Designing a minibinder for a Kribbella I36 family protein

The target is a Kribbella protein of peptidase inhibitor family I36, or possibly one domain of it.

Target sequence: MRVLTTTIAMTGLLAAATAGTTSAVAGPPPVPAPSERHAAAPDGFVYAWDLPGGRGATCRWSGADRDWGDCTSHGTENSMLNRASDLWNNGVHAEYENVDFHWGKDQGGAWACLSRGDSWPNLTTGGQTFSHYYPWSAGKNERIDNNIASHRWSNDAC

The site combines the target's N-terminal strand with a surface of strands and loops rich in aromatic and charged side chains. The binder has 70 residues and pairs its first and fourth strands with the target's backbone.

Starting binder: GTLKITIKMDDKFIVLSIEYPEGFREPALKLVKAFTKIFEKMGFKQTKPTRLLHPGDNEFEAIAPYKKVN

Computed backbone of the complex, before any changes:
Amino acid sequence: MRVLTTTIAMTGLLAAATAGTTSAVAGPPPVPAPSERHAAAPDGFVYAWDLPGGRGATCRWSGADRDWGDCTSHGTENSMLNRASDLWNNGVHAEYENVDFHWGKDQGGAWACLSRGDSWPNLTTGGQTFSHYYPWSAGKNERIDNNIASHRWSNDAC
Amino acid sequence: GTLKITIKMDDKFIVLSIEYPEGFREPALKLVKAFTKIFEKMGFKQTKPTRLLHPGDNEFEAIAPYKKVN
């Protein structure tokens, strides 16, 4: 395998980003039980728990994360890196509404795709694998339970 | 803004990746089409539709996979 990388500078009209003002807001609503996730209003987040059934440490993201090691949610010493056993895509209807969970950091390696509104509430028994890959991807067909390092949002149907 | 082009290839497969900032989707997709014509002249065909990904804040990616067919 050979890798060629190059960068092209393009001149374009920069859209002005509107900085949001921060106000005091109510805390996030309680997360629904796994059996009720299908009826939940989309909140724009993908969720991960380290235990099945929405239990234990929790991380959630509105965007991508190249390193799940940077989420040590809920005051634990352990990060979500290679520790998730429950996943929920509660993303909004959007162009990039599906989630790829990757074997490696930086969205590297093989991936598993979870559609908007779907969940895998128990990866310890569900048998989900990194079933999507390129010829050179690491982690092909490994189980995803306790094995996810990064994620990104995707336009692809799963 | 800048576009970052990565080509991974061997004698059987090519994977083209173009990373681009917000607002540069059409130039990125134009490059995918141009590279696809080049790869077709080399005997490759695109095997799946170009993927569109959102890997980070103000960062987008188009990925196209190809396989040698002759």

All structures and binding outcomes here are computed, and none has been tested by experiment. Each candidate makes substitutions in the template, meaning the best binder so far.

1. Binder Lys4 rests against target Thr5, while binder Arg51 forms salt bridges with target Asp100 and Asp156 and contacts Trp111 and Tyr134. Relative to the template, would Lys4Gln/Arg51Lys be expected to raise or lower binding? Prediction: Lower it greatly, most likely. No reliable bound arrangement emerges. Lysine keeps the charge but may not reproduce arginine's spread of hydrogen bonds, although Lys4Gln could also be responsible.

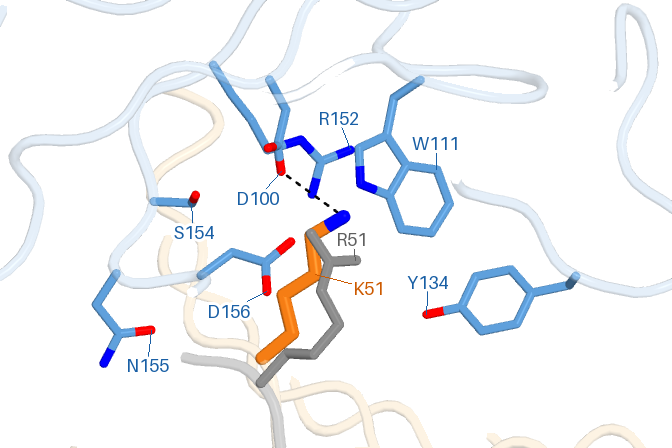
Arg51Lys, with the old side chain gray, the new one orange, and target residues, including Asp100, Trp111 and Asp156, blue. Throughout, dashed lines are the polar contacts of just the one model drawn; the text counts only contacts that most of the models share.

2. Binder Leu53, in the fourth strand, lies against target Arg152 and Ser154. Does Leu53Trp help, hurt, or stay neutral? Prediction: It hurts badly. The binder cannot be placed on the target with confidence. The bulky indole may be hard to accommodate with the neighbouring binder residues as they stand.

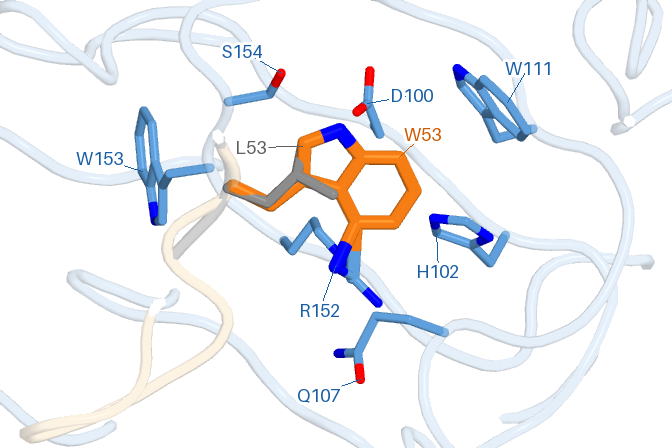
Leu53Trp near target Asp100, Trp111, Arg152 and Ser154.

3. Binder His54 touches target Tyr96 and shares a backbone hydrogen bond with target Trp153. What is the binding outcome of His54Gln? Prediction: An improvement, and this candidate becomes the template. Gln54 keeps both interactions, while binder Pro55 loses its packing against target Arg152. A flexible, neutral amide may suit this spot, but the contacts do not explain the gain.

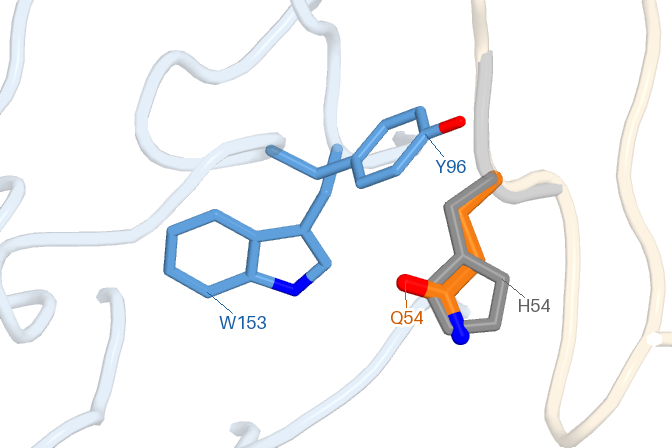
His54Gln beside target Tyr96 and Trp153.

4. Binder Met9 pairs its backbone with target Arg2, and binder Phe13, in the second strand, sits against target Pro135 and Trp136. Would Met9Lys/Phe13Ile raise or lower binding? Prediction: Most likely lower it, by a wide margin. Lys9 keeps the backbone bond, but Ile13 reaches only target Pro135, and binder Asp10 loses its hold on target Trp136. Removing the aromatic ring may loosen this patch, though the effect of Lys9 cannot be separated.

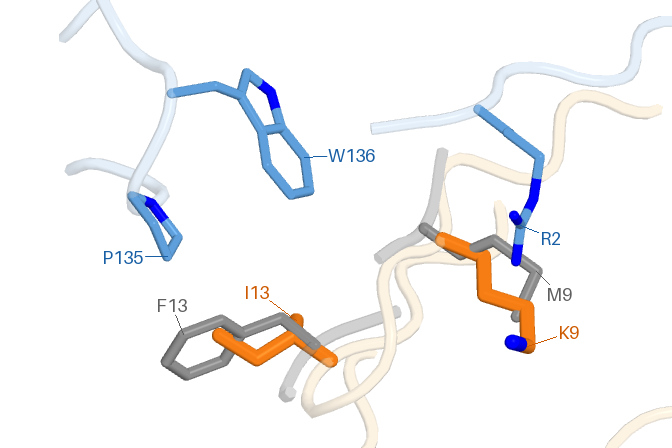
Met9Lys/Phe13Ile with target Arg2, Pro135 and Trp136.

5. Binder Lys41, in the helix, has no lasting target contact, while binder Gln54 meets target Tyr96 and Trp153. Is Lys41Ala/Gln54Glu helpful, harmful, or neutral? Prediction: Very harmful. Ala41 stays clear of the target and Glu54 keeps the same partners, but contacts from binder Arg51 to target Asp156 (packing) and binder Pro55 to target Arg66 disappear. Both substitutions make the binder more negative, which may be unfavorable near the site's acidic residues.

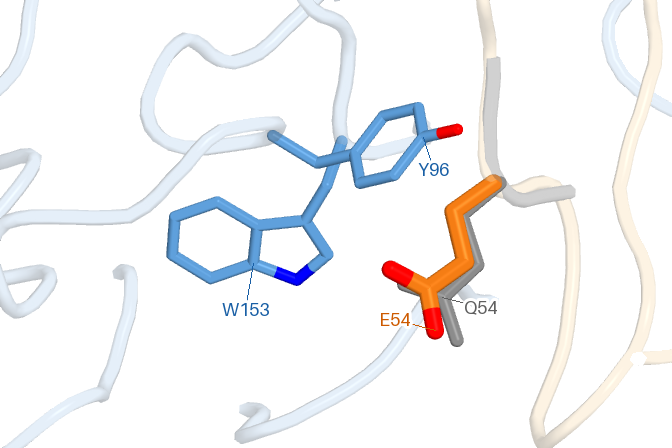
Gln54Glu beside target Tyr96 and Trp153.

6. Binder Phe13 contacts target Pro135 and Trp136, and binder Arg25 makes a salt bridge to target Glu95 and a hydrogen bond to target Tyr96. What does Phe13Ile/Arg25Lys do to binding? Prediction: A large reduction. Ile13 touches both partners, while Lys25 keeps only the salt bridge. Binder Lys8 leaves target Met1, and binder Asp10 again leaves target Trp136. That repeated loss suggests Phe13 supports this patch, although Phe13Ile is not tested alone.

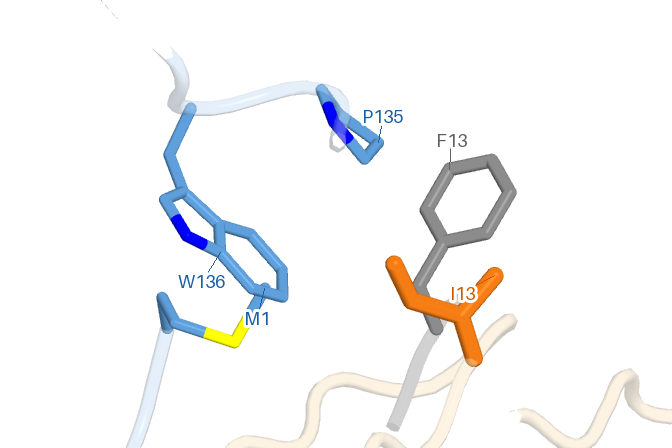
Phe13Ile with target Met1, Pro135 and Trp136.

7. Binder Pro65, in the fifth strand, only grazes target Tyr134. Should Pro65Gly raise or lower binding relative to the template? Prediction: Lower it, most likely. Gly65 makes no persistent contact, and the backbone of binder Pro55 loses its hydrogen bond to target Arg66. Proline restricts the backbone whereas glycine frees it, so added flexibility is a plausible cause.

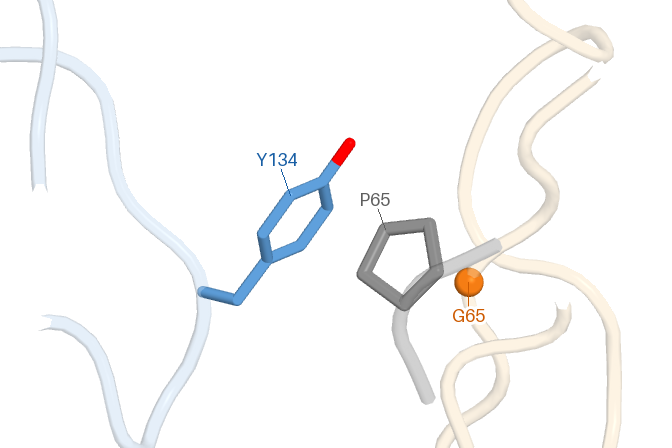
Pro65Gly near target Tyr134.

8. Binder Pro27, early in the helix, leans on target Met10. Does Pro27Glu help, hurt, or stay neutral? Prediction: Neutral, so the template keeps proline. Glu27 also lies against target Met10. Its methylene groups may supply the modest nonpolar contact that the proline ring provides.

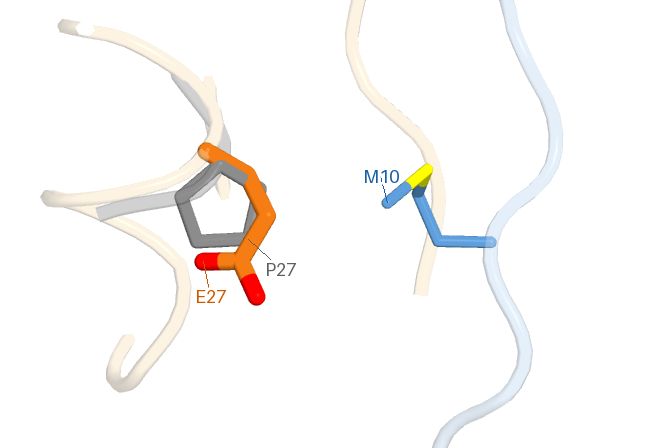
Pro27Glu beside target Met10.

9. Binder Asp57 sits in a loop without a regular target partner, and binder Pro65 brushes target Tyr134. What is the binding outcome of Asp57Leu/Pro65Tyr? Prediction: A large reduction. The modelled complex is too uncertain to assign contacts. Aspartate often stabilizes turns and proline stiffens the chain, so either replacement might disturb the binder's own shape.

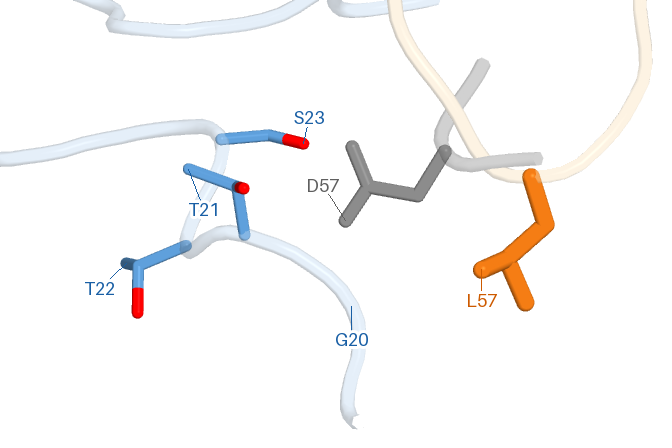
Asp57Leu, overlaid on the template's pose, near target Gly20, Thr21, Thr22 and Ser23.

10. Binder Thr2 touches target Thr7 and Ala9, while binder Val15 nestles against target Tyr134 and Trp136. Would Thr2Asp/Val15Asn raise or lower binding? Prediction: Lower it sharply, most likely. No dependable binding position is found. Both substitutions trade branched, strand-favoring residues for more polar ones less suited to strands, and Asn15 would also offer the aromatic rings less hydrophobic surface. Either could account for the loss.

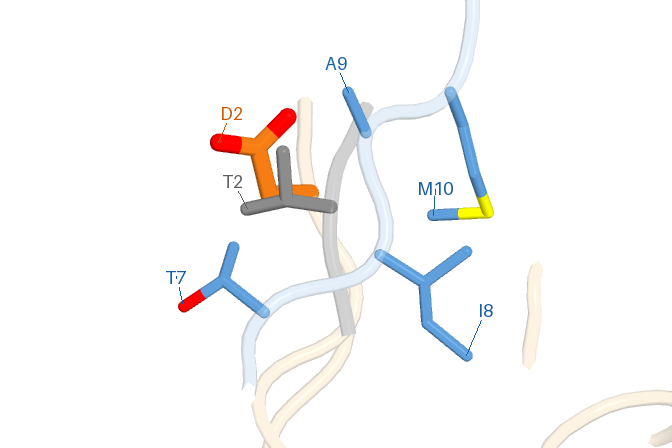
Thr2Asp alongside target Thr7, Ile8, Ala9 and Met10.

11. Binder Gly1 pairs its backbone with target Met10. Binder Leu52 does so with target Asn155 and also touches target Tyr96. Is Gly1Leu/Leu52Pro helpful, harmful, or neutral? Prediction: Very harmful. The binder's placement becomes uncertain. Proline lacks an amide hydrogen and fits poorly within paired strands, making it the likelier cause, though Leu1 may contribute.

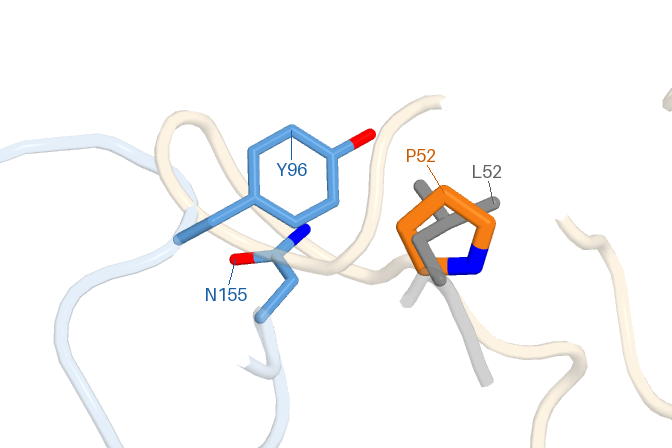
Leu52Pro, overlaid on the template's pose, with target Tyr96 and Asn155.

12. Binder Ile63, in the fifth strand, rests on target Tyr134. What does Ile63Lys do to binding? Prediction: A reduction. Lys63 still touches the ring but brings a positive charge close to target Arg152, and binder Arg51 loses its hydrogen bond to target Tyr134. Charge repulsion probably makes lysine the poorer fit.

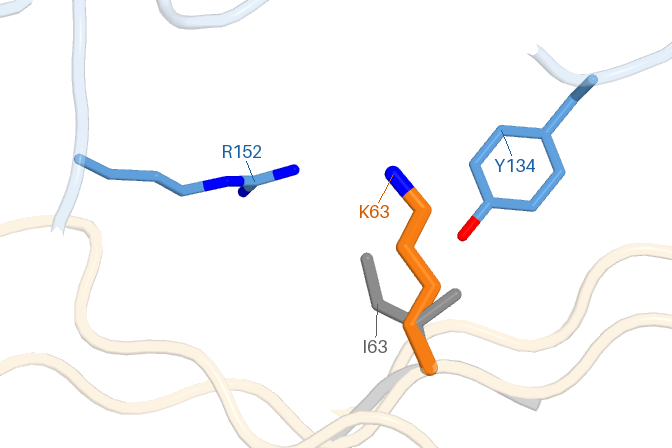
Ile63Lys with target Tyr134 and Arg152.

13. Binder Phe60 makes an aromatic contact with target Tyr96. Would Phe60Trp be expected to raise or lower binding? Prediction: Neither; binding likely stays about the same, and the template keeps phenylalanine. Trp60 meets the same tyrosine and gains no partner, so the larger ring appears to be tolerated without adding anything.

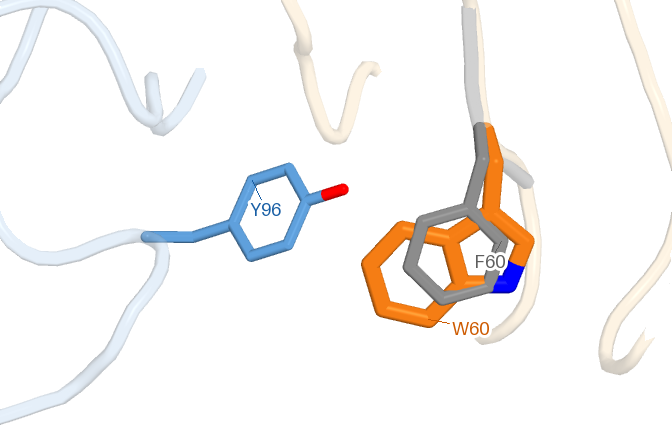
Phe60Trp beside target Tyr96.

14. Binder Met9 bonds through its backbone to target Arg2, and binder Glu59 forms a salt bridge with target Arg66. Does Met9Gln/Glu59Trp help, hurt, or stay neutral? Prediction: It hurts. Gln9 preserves the backbone bond, but Trp59 only skims target Arg66, which also loses its hydrogen bond to binder Pro55. The missing charge pair is a likely reason, although neither substitution is isolated.

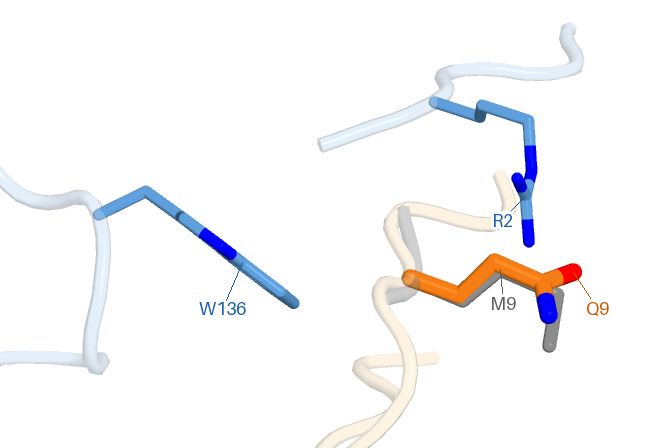
Met9Gln near target Arg2 and Trp136.

15. Binder Arg51 bridges target Asp100 and Asp156 and contacts target Trp111 and Tyr134, while lying near the like charge of target Arg152. What is the binding outcome of Arg51Glu? Prediction: A large reduction. No well-defined complex emerges. A carboxylate here would probably repel both aspartates, outweighing any attraction to target Arg152. The earlier candidate containing Arg51Lys hints that arginine's shape may matter as well as its charge.

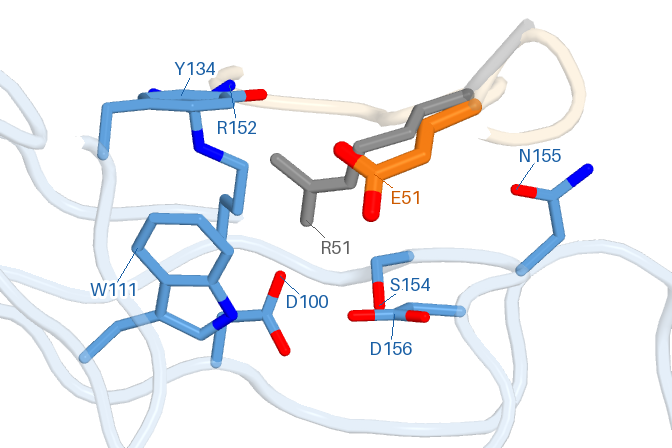
Arg51Glu among target Asp100, Trp111, Tyr134, Arg152 and Asp156.

16. Binder Leu53 lies against target Arg152 and Ser154, and the backbone of binder Pro55 bonds to target Arg66 and Gln107. Would Leu53Trp/Pro55Asn raise or lower binding? Prediction: Raise it, most likely, and this candidate becomes the template. Trp53 hydrogen-bonds to target Asp100 and fits among target Trp111, Tyr134, Arg152 and Ser154. Asn55 keeps the backbone bond to target Gln107 and adds a hydrogen bond to target Arg152. Among other shifts, binder Lys48 gains a bond to the backbone of target Tyr133, and binder Arg51 moves its hydrogen bond from target Tyr134 to Ser154. Since Leu53Trp alone fares poorly in the starting binder, replacing proline may let the strand adjust to seat the indole. Gln54 also differs between those candidates, so no single substitution earns the credit.

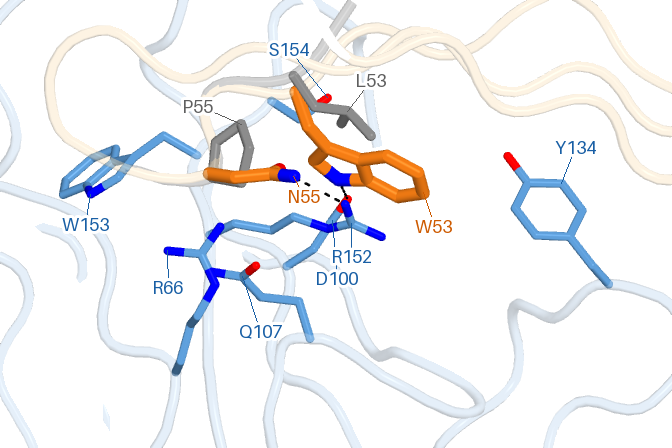
Leu53Trp/Pro55Asn with target Arg66, Asp100, Gln107, Tyr134, Arg152 and Ser154.

The best design overall carries His54Gln from candidate 3 and Leu53Trp/Pro55Asn from candidate 16, and is predicted to bind far better than the starting binder.

Final binder: GTLKITIKMDDKFIVLSIEYPEGFREPALKLVKAFTKIFEKMGFKQTKPTRLWQNGDNEFEAIAPYKKVN

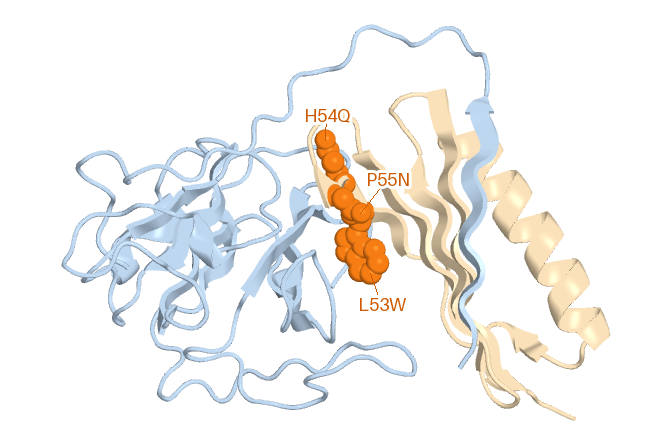
The whole final complex, with the target pale blue, the binder pale orange, and side chains that differ from the start as orange spheres.

The predictions favor a binder that keeps both stretches of backbone pairing, one along the target's N-terminal strand and the other from binder positions 52 and 54 to target Asn155 and Trp153. In the binder's fourth strand, they favor arginine at 51 facing the target's aspartates, neutral glutamine at 54, and tryptophan at 53 when accompanied by Gln54 and Asn55.

Around that core, the modelled interface prefers a hydrophobic binder residue at 63 and proline over glycine at 65. Paired substitutions suggest, less firmly, keeping an aromatic ring at 13 and a nonpolar side chain at 15 against target Pro135 and Trp136, and an acid at 59 for target Arg66. Binder positions 27 and 60 tolerate glutamate and tryptophan respectively, without predicted gain.

The predictions disfavor negative charge at binder position 51, positive charge at 63, and tryptophan at 53 with its original neighbours. Proline at 52 and negative charge at 54 are probably best avoided too, though each appears only alongside another substitution.